Engineer: The binder covers strands, loops and short helical stretches of a putative CheW protein from Ectothiorhodospiraceae, a surface with a hydrophobic middle and charged edges.

The target sequence is: MSDAQESLSCFIVPVTEHHLLLPQPAVAEVVTQQFMREIPGAPPWLTGLVEWRNEQVPVVSVETLMGAAPEPRNRLQRMLVMHGLEQFPGLTYYALQVRGIPHPLKIRPQDLEASSEPDPGDGSIARRVRASGVTCLIPTLERIEGLLKEYLQRL

The starting 86-residue minibinder is: KKREKLRQLLEELFRYILKRFEEQEKYEEKEFKKQAKKLRGGGGGEEGEELEERIRRRIRLFRKMFWRMFKLWVEIWFELEKKLKQ

Co-folded model of the target and the binder:
Amino acid sequence: MSDAQESLSCFIVPVTEHHLLLPQPAVAEVVTQQFMREIPGAPPWLTGLVEWRNEQVPVVSVETLMGAAPEPRNRLQRMLVMHGLEQFPGLTYYALQVRGIPHPLKIRPQDLEASSEPDPGDGSIARRVRASGVTCLIPTLERIEGLLKEYLQRL
Amino acid sequence: KKREKLRQLLEELFRYILKRFEEQEKYEEKEFKKQAKKLRGGGGGEEGEELEERIRRRIRLFRKMFWRMFKLWVEIWFELEKKLKQ
């Protein structure tokens, strides 16, 4: 019917102080928080491991990567299981810690506006944008996956 | 005017990329299901596991390419917005 509906399917993902914007093809599954096993000695951004589909999946806090203090565990907190885009061995999936229910959204290019706020500068955020009036962060997924790879290789 | 034409071109590019990704993902999913059904009927085996892994690798490659194109598209869109404001 209408070509005016040609848009990118995304999720707007609530985290503690921000929203993330992710294209749906990068997301494997929205899950409720399961028991998360802490990893002794892990950096603060690596919140823990969760069992998902008989795999141990590392859980990352994007906001802690940006410098926020780690948050206490919350049994009702959800996770967003991501496809491992860089295809590193042992990293078929990973998860992002989320605060609320990710919202599906279809976005056209004109729905995106540049943010006047500067990027954090540590490379963990690819771009800060406004999507349909909501300020969102586009995380640098390949950097997150690289950090996970480096950590796993040191074990 | 120029800004509007550039937006239209970027929308066309974005539409094309999204459509190609969706078509390829549906094609790979259909091929995966077809091959899995065939292997169940034939009893599976080492050849079936290798084919399944090759198909999964292709799907993962397309996801990686899509993510990189998505980021590139966002960066191009905002760079053009900056230049048009000058």

How does it sit there?

Analyst: Its second helix lies across the target's Pro23, Leu85 and Ile138, while its first reaches the target's N-terminal segment. All structures and outcomes here are computed predictions, with no binding measurements behind them.

Engineer: The first round changes the binder's Phe78 to Leu, in the second helix. How does it fare?

Analyst: It ranks better and becomes the parent sequence. Leucine keeps the phenylalanine's contacts with the target's Leu112, Glu113, Ala114 and Arg127, giving up Val129. The binder's Trp77 gains a hydrogen bond to the backbone of target Leu112, so the smaller side chain may let the helix settle.

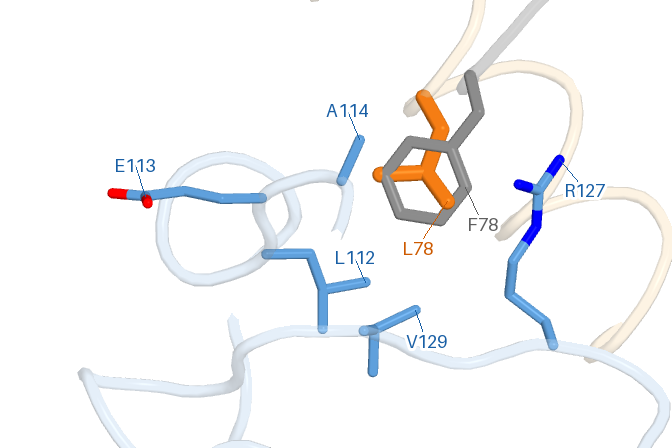
Phe78 to Leu near target Leu112, Arg127 and Val129, with the old side chain gray, the new one orange and target residues blue. Dashes in these pictures mark polar contacts in a single prediction; some don't hold up in repeat predictions, and the text doesn't count them.

Engineer: And Leu78 to Glu?

Analyst: Predicted affinity decreases, so leucine stays. Glutamate forms a salt bridge with the target's Arg127 but loses Leu112 and Glu113. The charge pair apparently cannot repay the lost nonpolar contact.

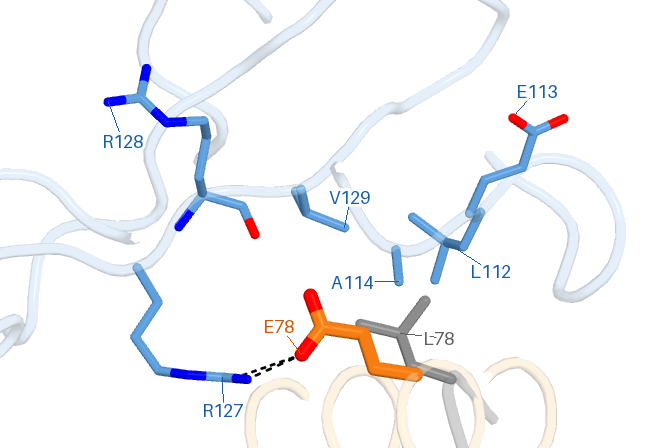
Leu78 to Glu near target Leu112, Ala114 and Arg127.

Engineer: What about Glu12 to Lys with Arg15 to Tyr, in the first helix?

Analyst: The pair comes out ahead in the prediction and is kept. Arg15 had a salt bridge with the target's Glu6. Tyrosine instead lies along target Glu6, Ser7 and Leu8, hydrogen bonding to the backbone of Glu6 and Ser7. Lys12 grazes that glutamate, where Glu12 had no steady contact. Either replacement could contribute.

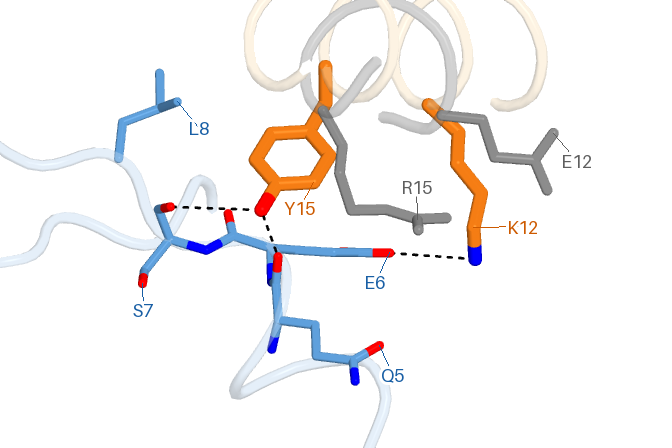
Arg15 to Tyr and Glu12 to Lys beside target Glu6, Ser7 and Leu8, with the old binder laid onto the new pose.

Engineer: What does Phe70 to Ile do, in the second helix?

Analyst: It ranks far worse and is dropped. The parent's ring rests against the target's Leu8, Cys10, Pro23 and Ile138, whereas the variant cannot be placed reliably. A shorter, branched side chain probably cannot fill this hydrophobic patch.

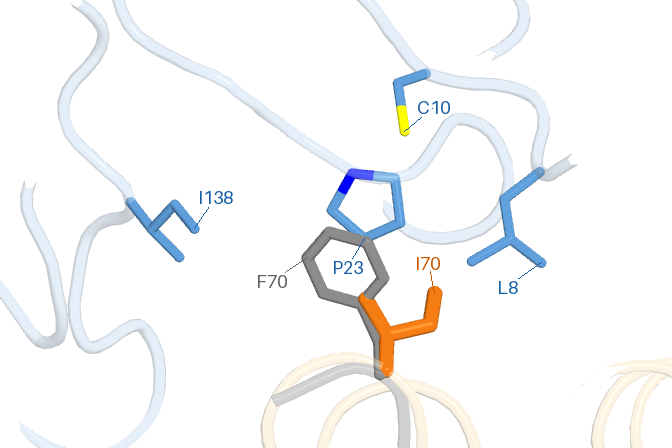
Phe70 to Ile among target Leu8, Cys10, Pro23 and Ile138.

Engineer: Suppose Tyr15 to Arg comes with Phe70 to Ser?

Analyst: The calculation strongly disfavors that, leaving the binding mode uncertain and the parent unchanged. The tyrosine along the target's N-terminal segment and the central phenylalanine are both gone. Since the starting design accommodates Arg15, small, polar Ser70 is the likelier cause.

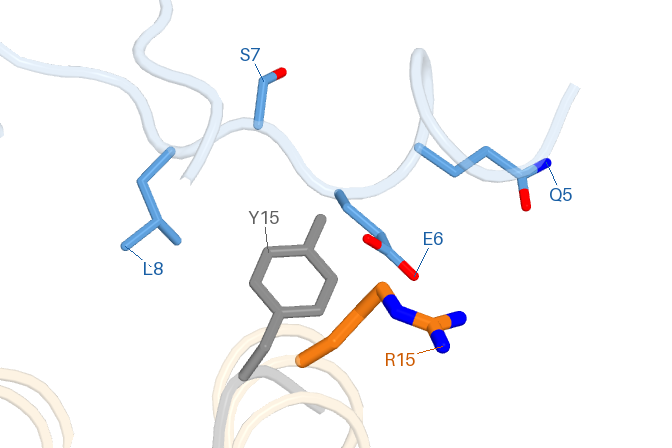
Tyr15 to Arg beside target Glu6, Ser7 and Leu8, with the variant laid onto the earlier design's pose.

Engineer: How about Glu22 to Tyr, Glu75 to Met and Leu78 to Met?

Analyst: They fall far behind in the prediction and are discarded. In the parent, Glu22 brushes the target's Leu8, Ser9 and Pro25, while Glu75 forms a salt bridge with target Arg127, beside the binder's Leu78. Methionine cannot keep that bridge, but without a dependable pose the cause stays open.

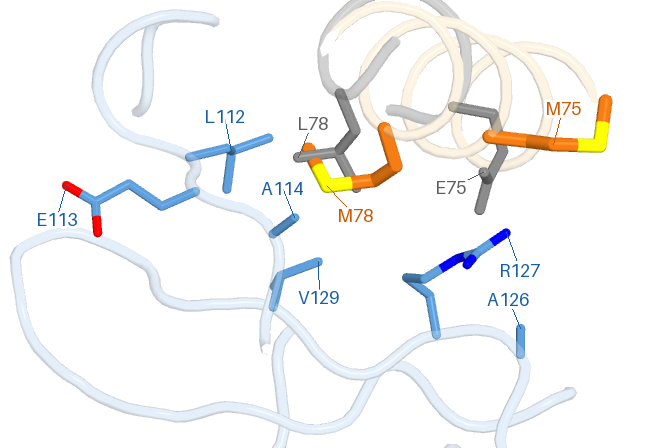
Leu78 to Met and Glu75 to Met near target Leu112, Ala126 and Arg127.

Engineer: And Arg60 to Ser, earlier in the second helix?

Analyst: The ranking is essentially unchanged, and Arg60 stays. Both side chains touch the target's Gln87, with serine adding a hydrogen bond. This loop contact seems to need neither length nor charge.

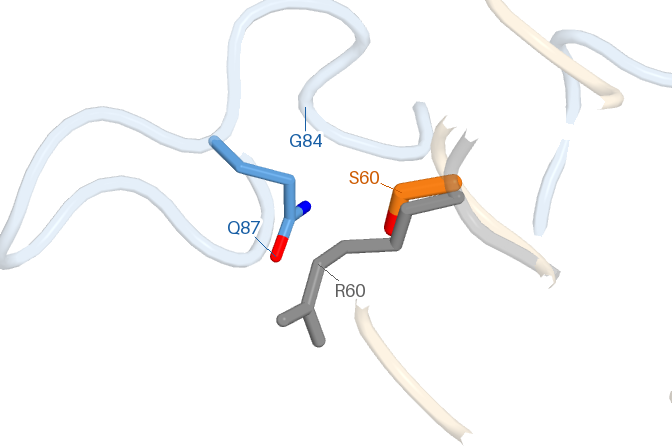
Arg60 to Ser near target Gly84 and Gln87.

Engineer: This round combines Glu11 to His, Phe66 to His and Trp67 to Phe. What follows?

Analyst: Predicted affinity increases, and all three enter the parent sequence. His11 meets the target's Pro109 more fully than glutamate did, and His66 keeps a ring against target Pro23 and Pro25. Phe67 retains the tryptophan's contacts, including target Leu85, Ile138 and Leu141, except for a hydrogen bond to Glu142. That target glutamate now pairs with the binder's Arg68. The credit cannot be divided.

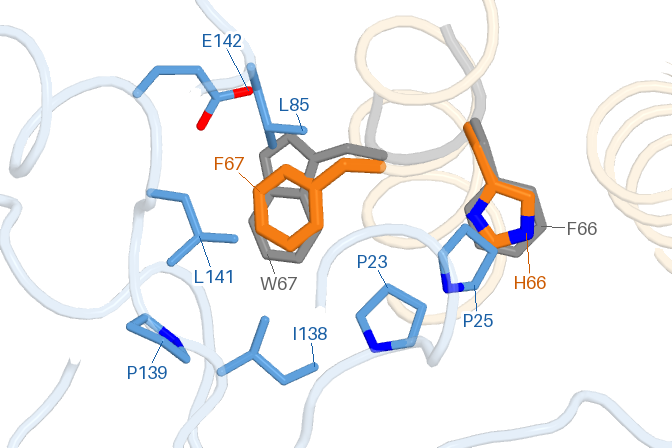
Trp67 to Phe and Phe66 to His near target Pro23, Pro25, Leu85 and Glu142.

Engineer: What happens with Lys19 to Ile, Arg60 to Phe and Phe67 to Ile?

Analyst: They are predicted to impair binding severely, so none is kept. Ile19 firms up a faint contact with the target's Leu8, and Phe60 adds target Leu85 to Gln87. But Ile67 shifts toward target Ala26, losing Ile138, Leu141 and Glu142. Vacating that patch is a plausible, though unisolated, cause.

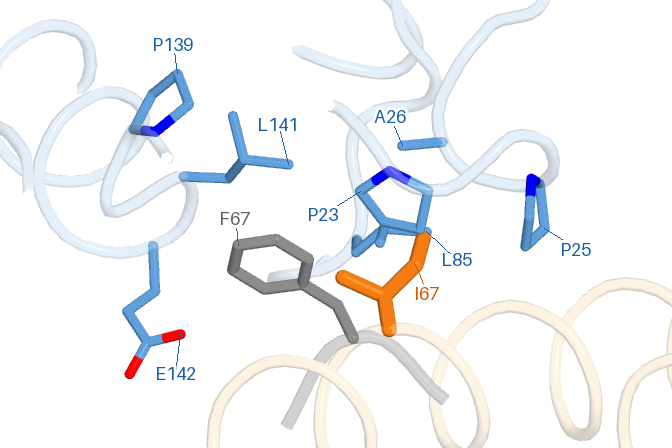
Phe67 to Ile near target Pro23, Ala26, Leu85 and Leu141.

Engineer: And Glu25 to Ile, in the first helix?

Analyst: The calculation favors it, and it carries forward. Either side chain only skims the target's Pro25, so direct contact explains little. Elsewhere, the binder's Tyr15, Arg57 and Arg63 gain hydrogen bonds involving backbone atoms, while its Arg68 loses a salt bridge to target Glu86. The benefit may be indirect.

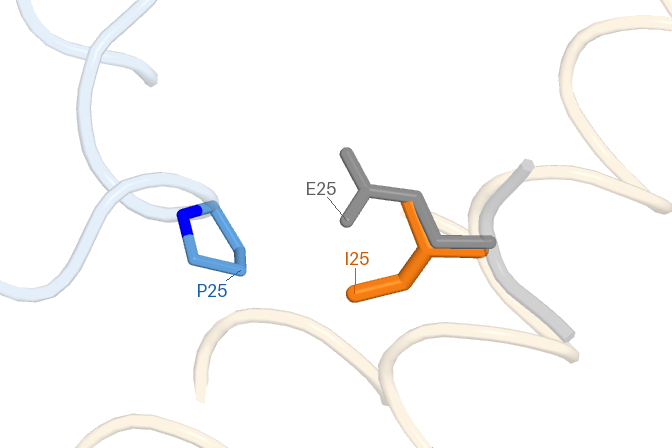
Glu25 to Ile beside target Pro25.

Engineer: What about Tyr15 to Thr, Phe67 to Leu and Glu81 to Tyr?

Analyst: They come out level, so the parent stands. Thr15 touches only the target's Glu6, and Leu67 loses target Ile138 while holding Leu141. Tyr81, late in the second helix, gives up a backbone hydrogen bond to target Ala114 but removes a negative charge beside target Glu113. Gains and losses may cancel.

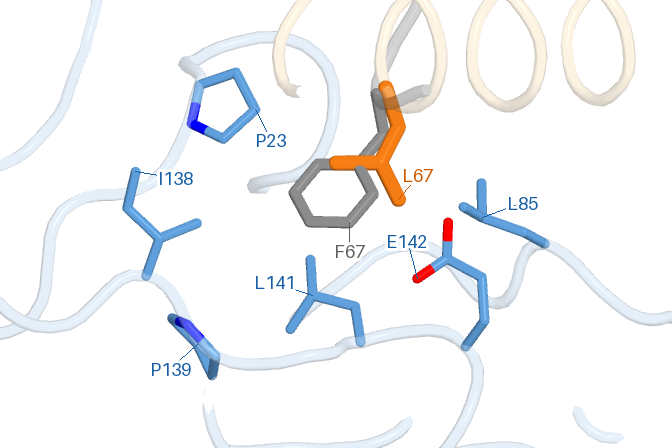
Phe67 to Leu near target Pro23, Leu85, Ile138 and Leu141.

Engineer: How does Lys71 to Val do, in the second helix?

Analyst: It makes no real difference to the ranking and is not adopted. A salt bridge with the target's Glu142 gives way to nonpolar contact with target Ala126, apparently an even trade.

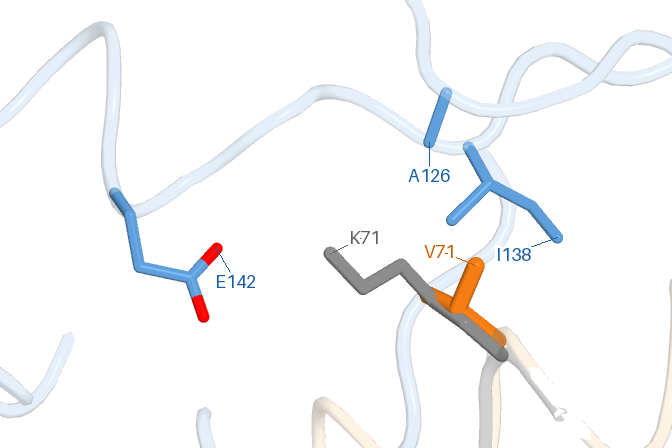
Lys71 to Val near target Ala126, Ile138 and Glu142.

Engineer: And Leu61 to Tyr, Lys64 to Pro and Lys71 to Pro?

Analyst: That variant ranks far worse and is set aside, with no trustworthy pose. Leu61 only grazed the target's Gln87, but the lysines formed salt bridges with target Glu86 and Glu142. Proline also lacks the backbone hydrogen that a helix needs, so distortion of the main binding helix is likely.

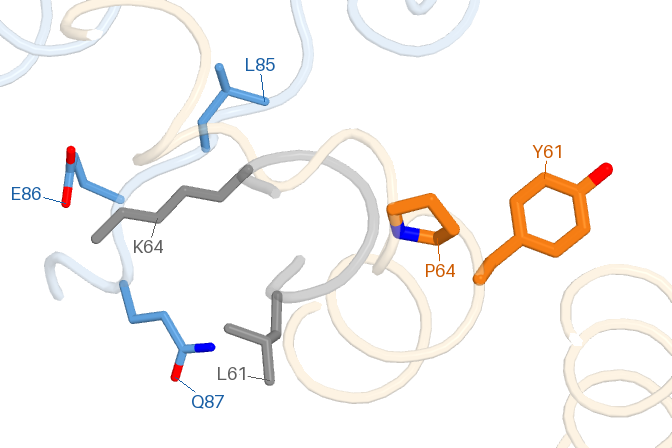
Lys64 to Pro and Leu61 to Tyr near target Leu85, Glu86 and Gln87, with the variant laid onto the earlier design's pose.

Engineer: What if Lys71 to Val comes with Phe14 to Val and Glu81 to Leu?

Analyst: Together they are predicted to improve binding, giving a new parent sequence. Val71 again meets the target's Ala126, and position 14 has no steady contact before or after. Leu81 only brushes the target but removes the like charge near its Glu113. The binder's Glu75 loses its bridge to target Arg127. Val71 alone is neutral, so the gain presumably needs one or both companions.

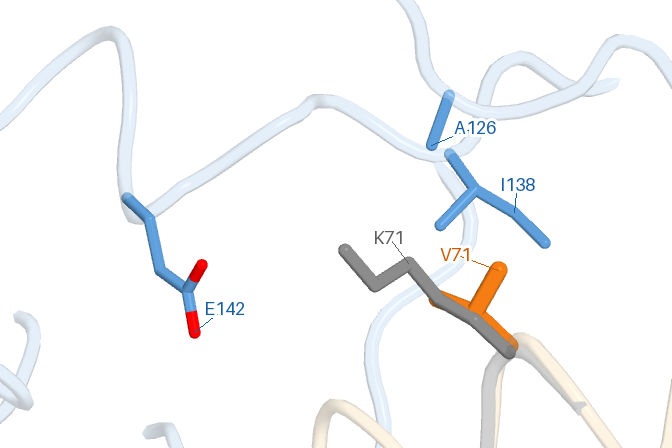
Lys71 to Val beside target Ala126, Ile138 and Glu142.

Engineer: How does Leu78 to Tyr compare?

Analyst: It comes out behind in the prediction, and leucine remains. Tyrosine hydrogen bonds to the backbone of target Ser115 but loses target Glu113 and Val129, while the binder's Val74 loses target Leu112. As with phenylalanine, a ring seems to fit less well here.

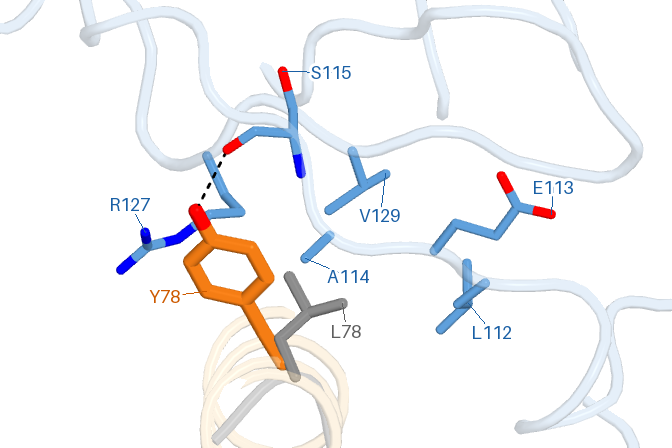
Leu78 to Tyr near target Ala114, Ser115, Arg127 and Val129.

Engineer: And Lys82 to Arg, near the end of that helix?

Analyst: It ranks about the same, so Lys82 stays. Both are positively charged, and neither steadily touches the target.

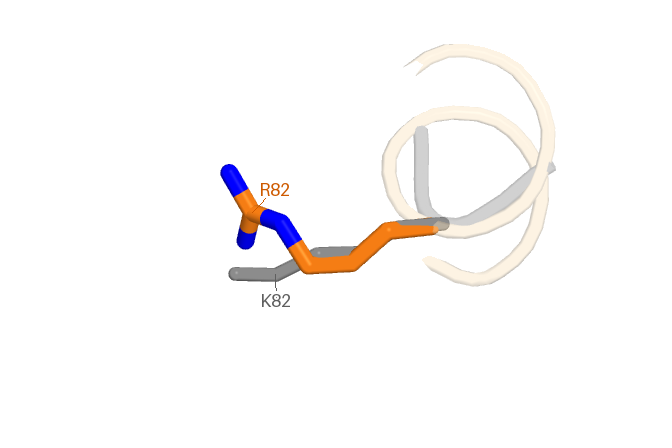
Lys82 to Arg, with no target residue close enough to be drawn.

Engineer: Which design ranks best overall?

Analyst: The parent from round fourteen, which ranks far better than the start and has a confidently predicted interface.

Its sequence is: KKREKLRQLLHKLVYYILKRFEEQIKYEEKEFKKQAKKLRGGGGGEEGEELEERIRRRIRLFRKMHFRMFVLWVEIWLELLKKLKQ

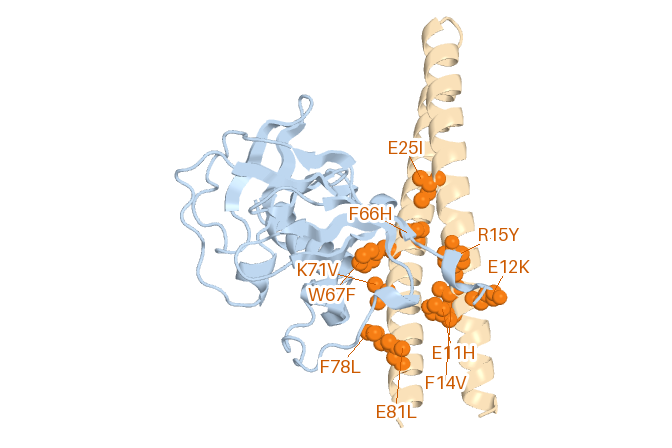
The whole final complex, with the target pale blue, the binder pale orange and side chains that differ from the start as orange spheres.

Engineer: What does this target want from a binder?

Analyst: The predictions favor an unbroken second helix with a hydrophobic face. Binder position 70 wants a ring like phenylalanine against the target's Leu8, Cys10, Leu21, Pro23 and Ile138. Position 67 suits a side chain that reaches target Leu141, as phenylalanine does, and position 78 prefers leucine to aromatics or glutamate. The binder's Trp73, Val74 and Trp77 cover the region around target Pro109 and Leu112, though no round varies them.

At the edges, the favored design has Tyr15 along the target's N-terminal segment, Lys64 and Arg68 paired with target Glu86 and Glu142, and no negative charge at position 81, although none of these is tested alone. Positions 60, 71 and 82 tolerate the conservative or smaller single replacements tried. The predictions argue against helix prolines, shrinking Phe70, and trading nonpolar contact at position 78 for a salt bridge or hydrogen bond.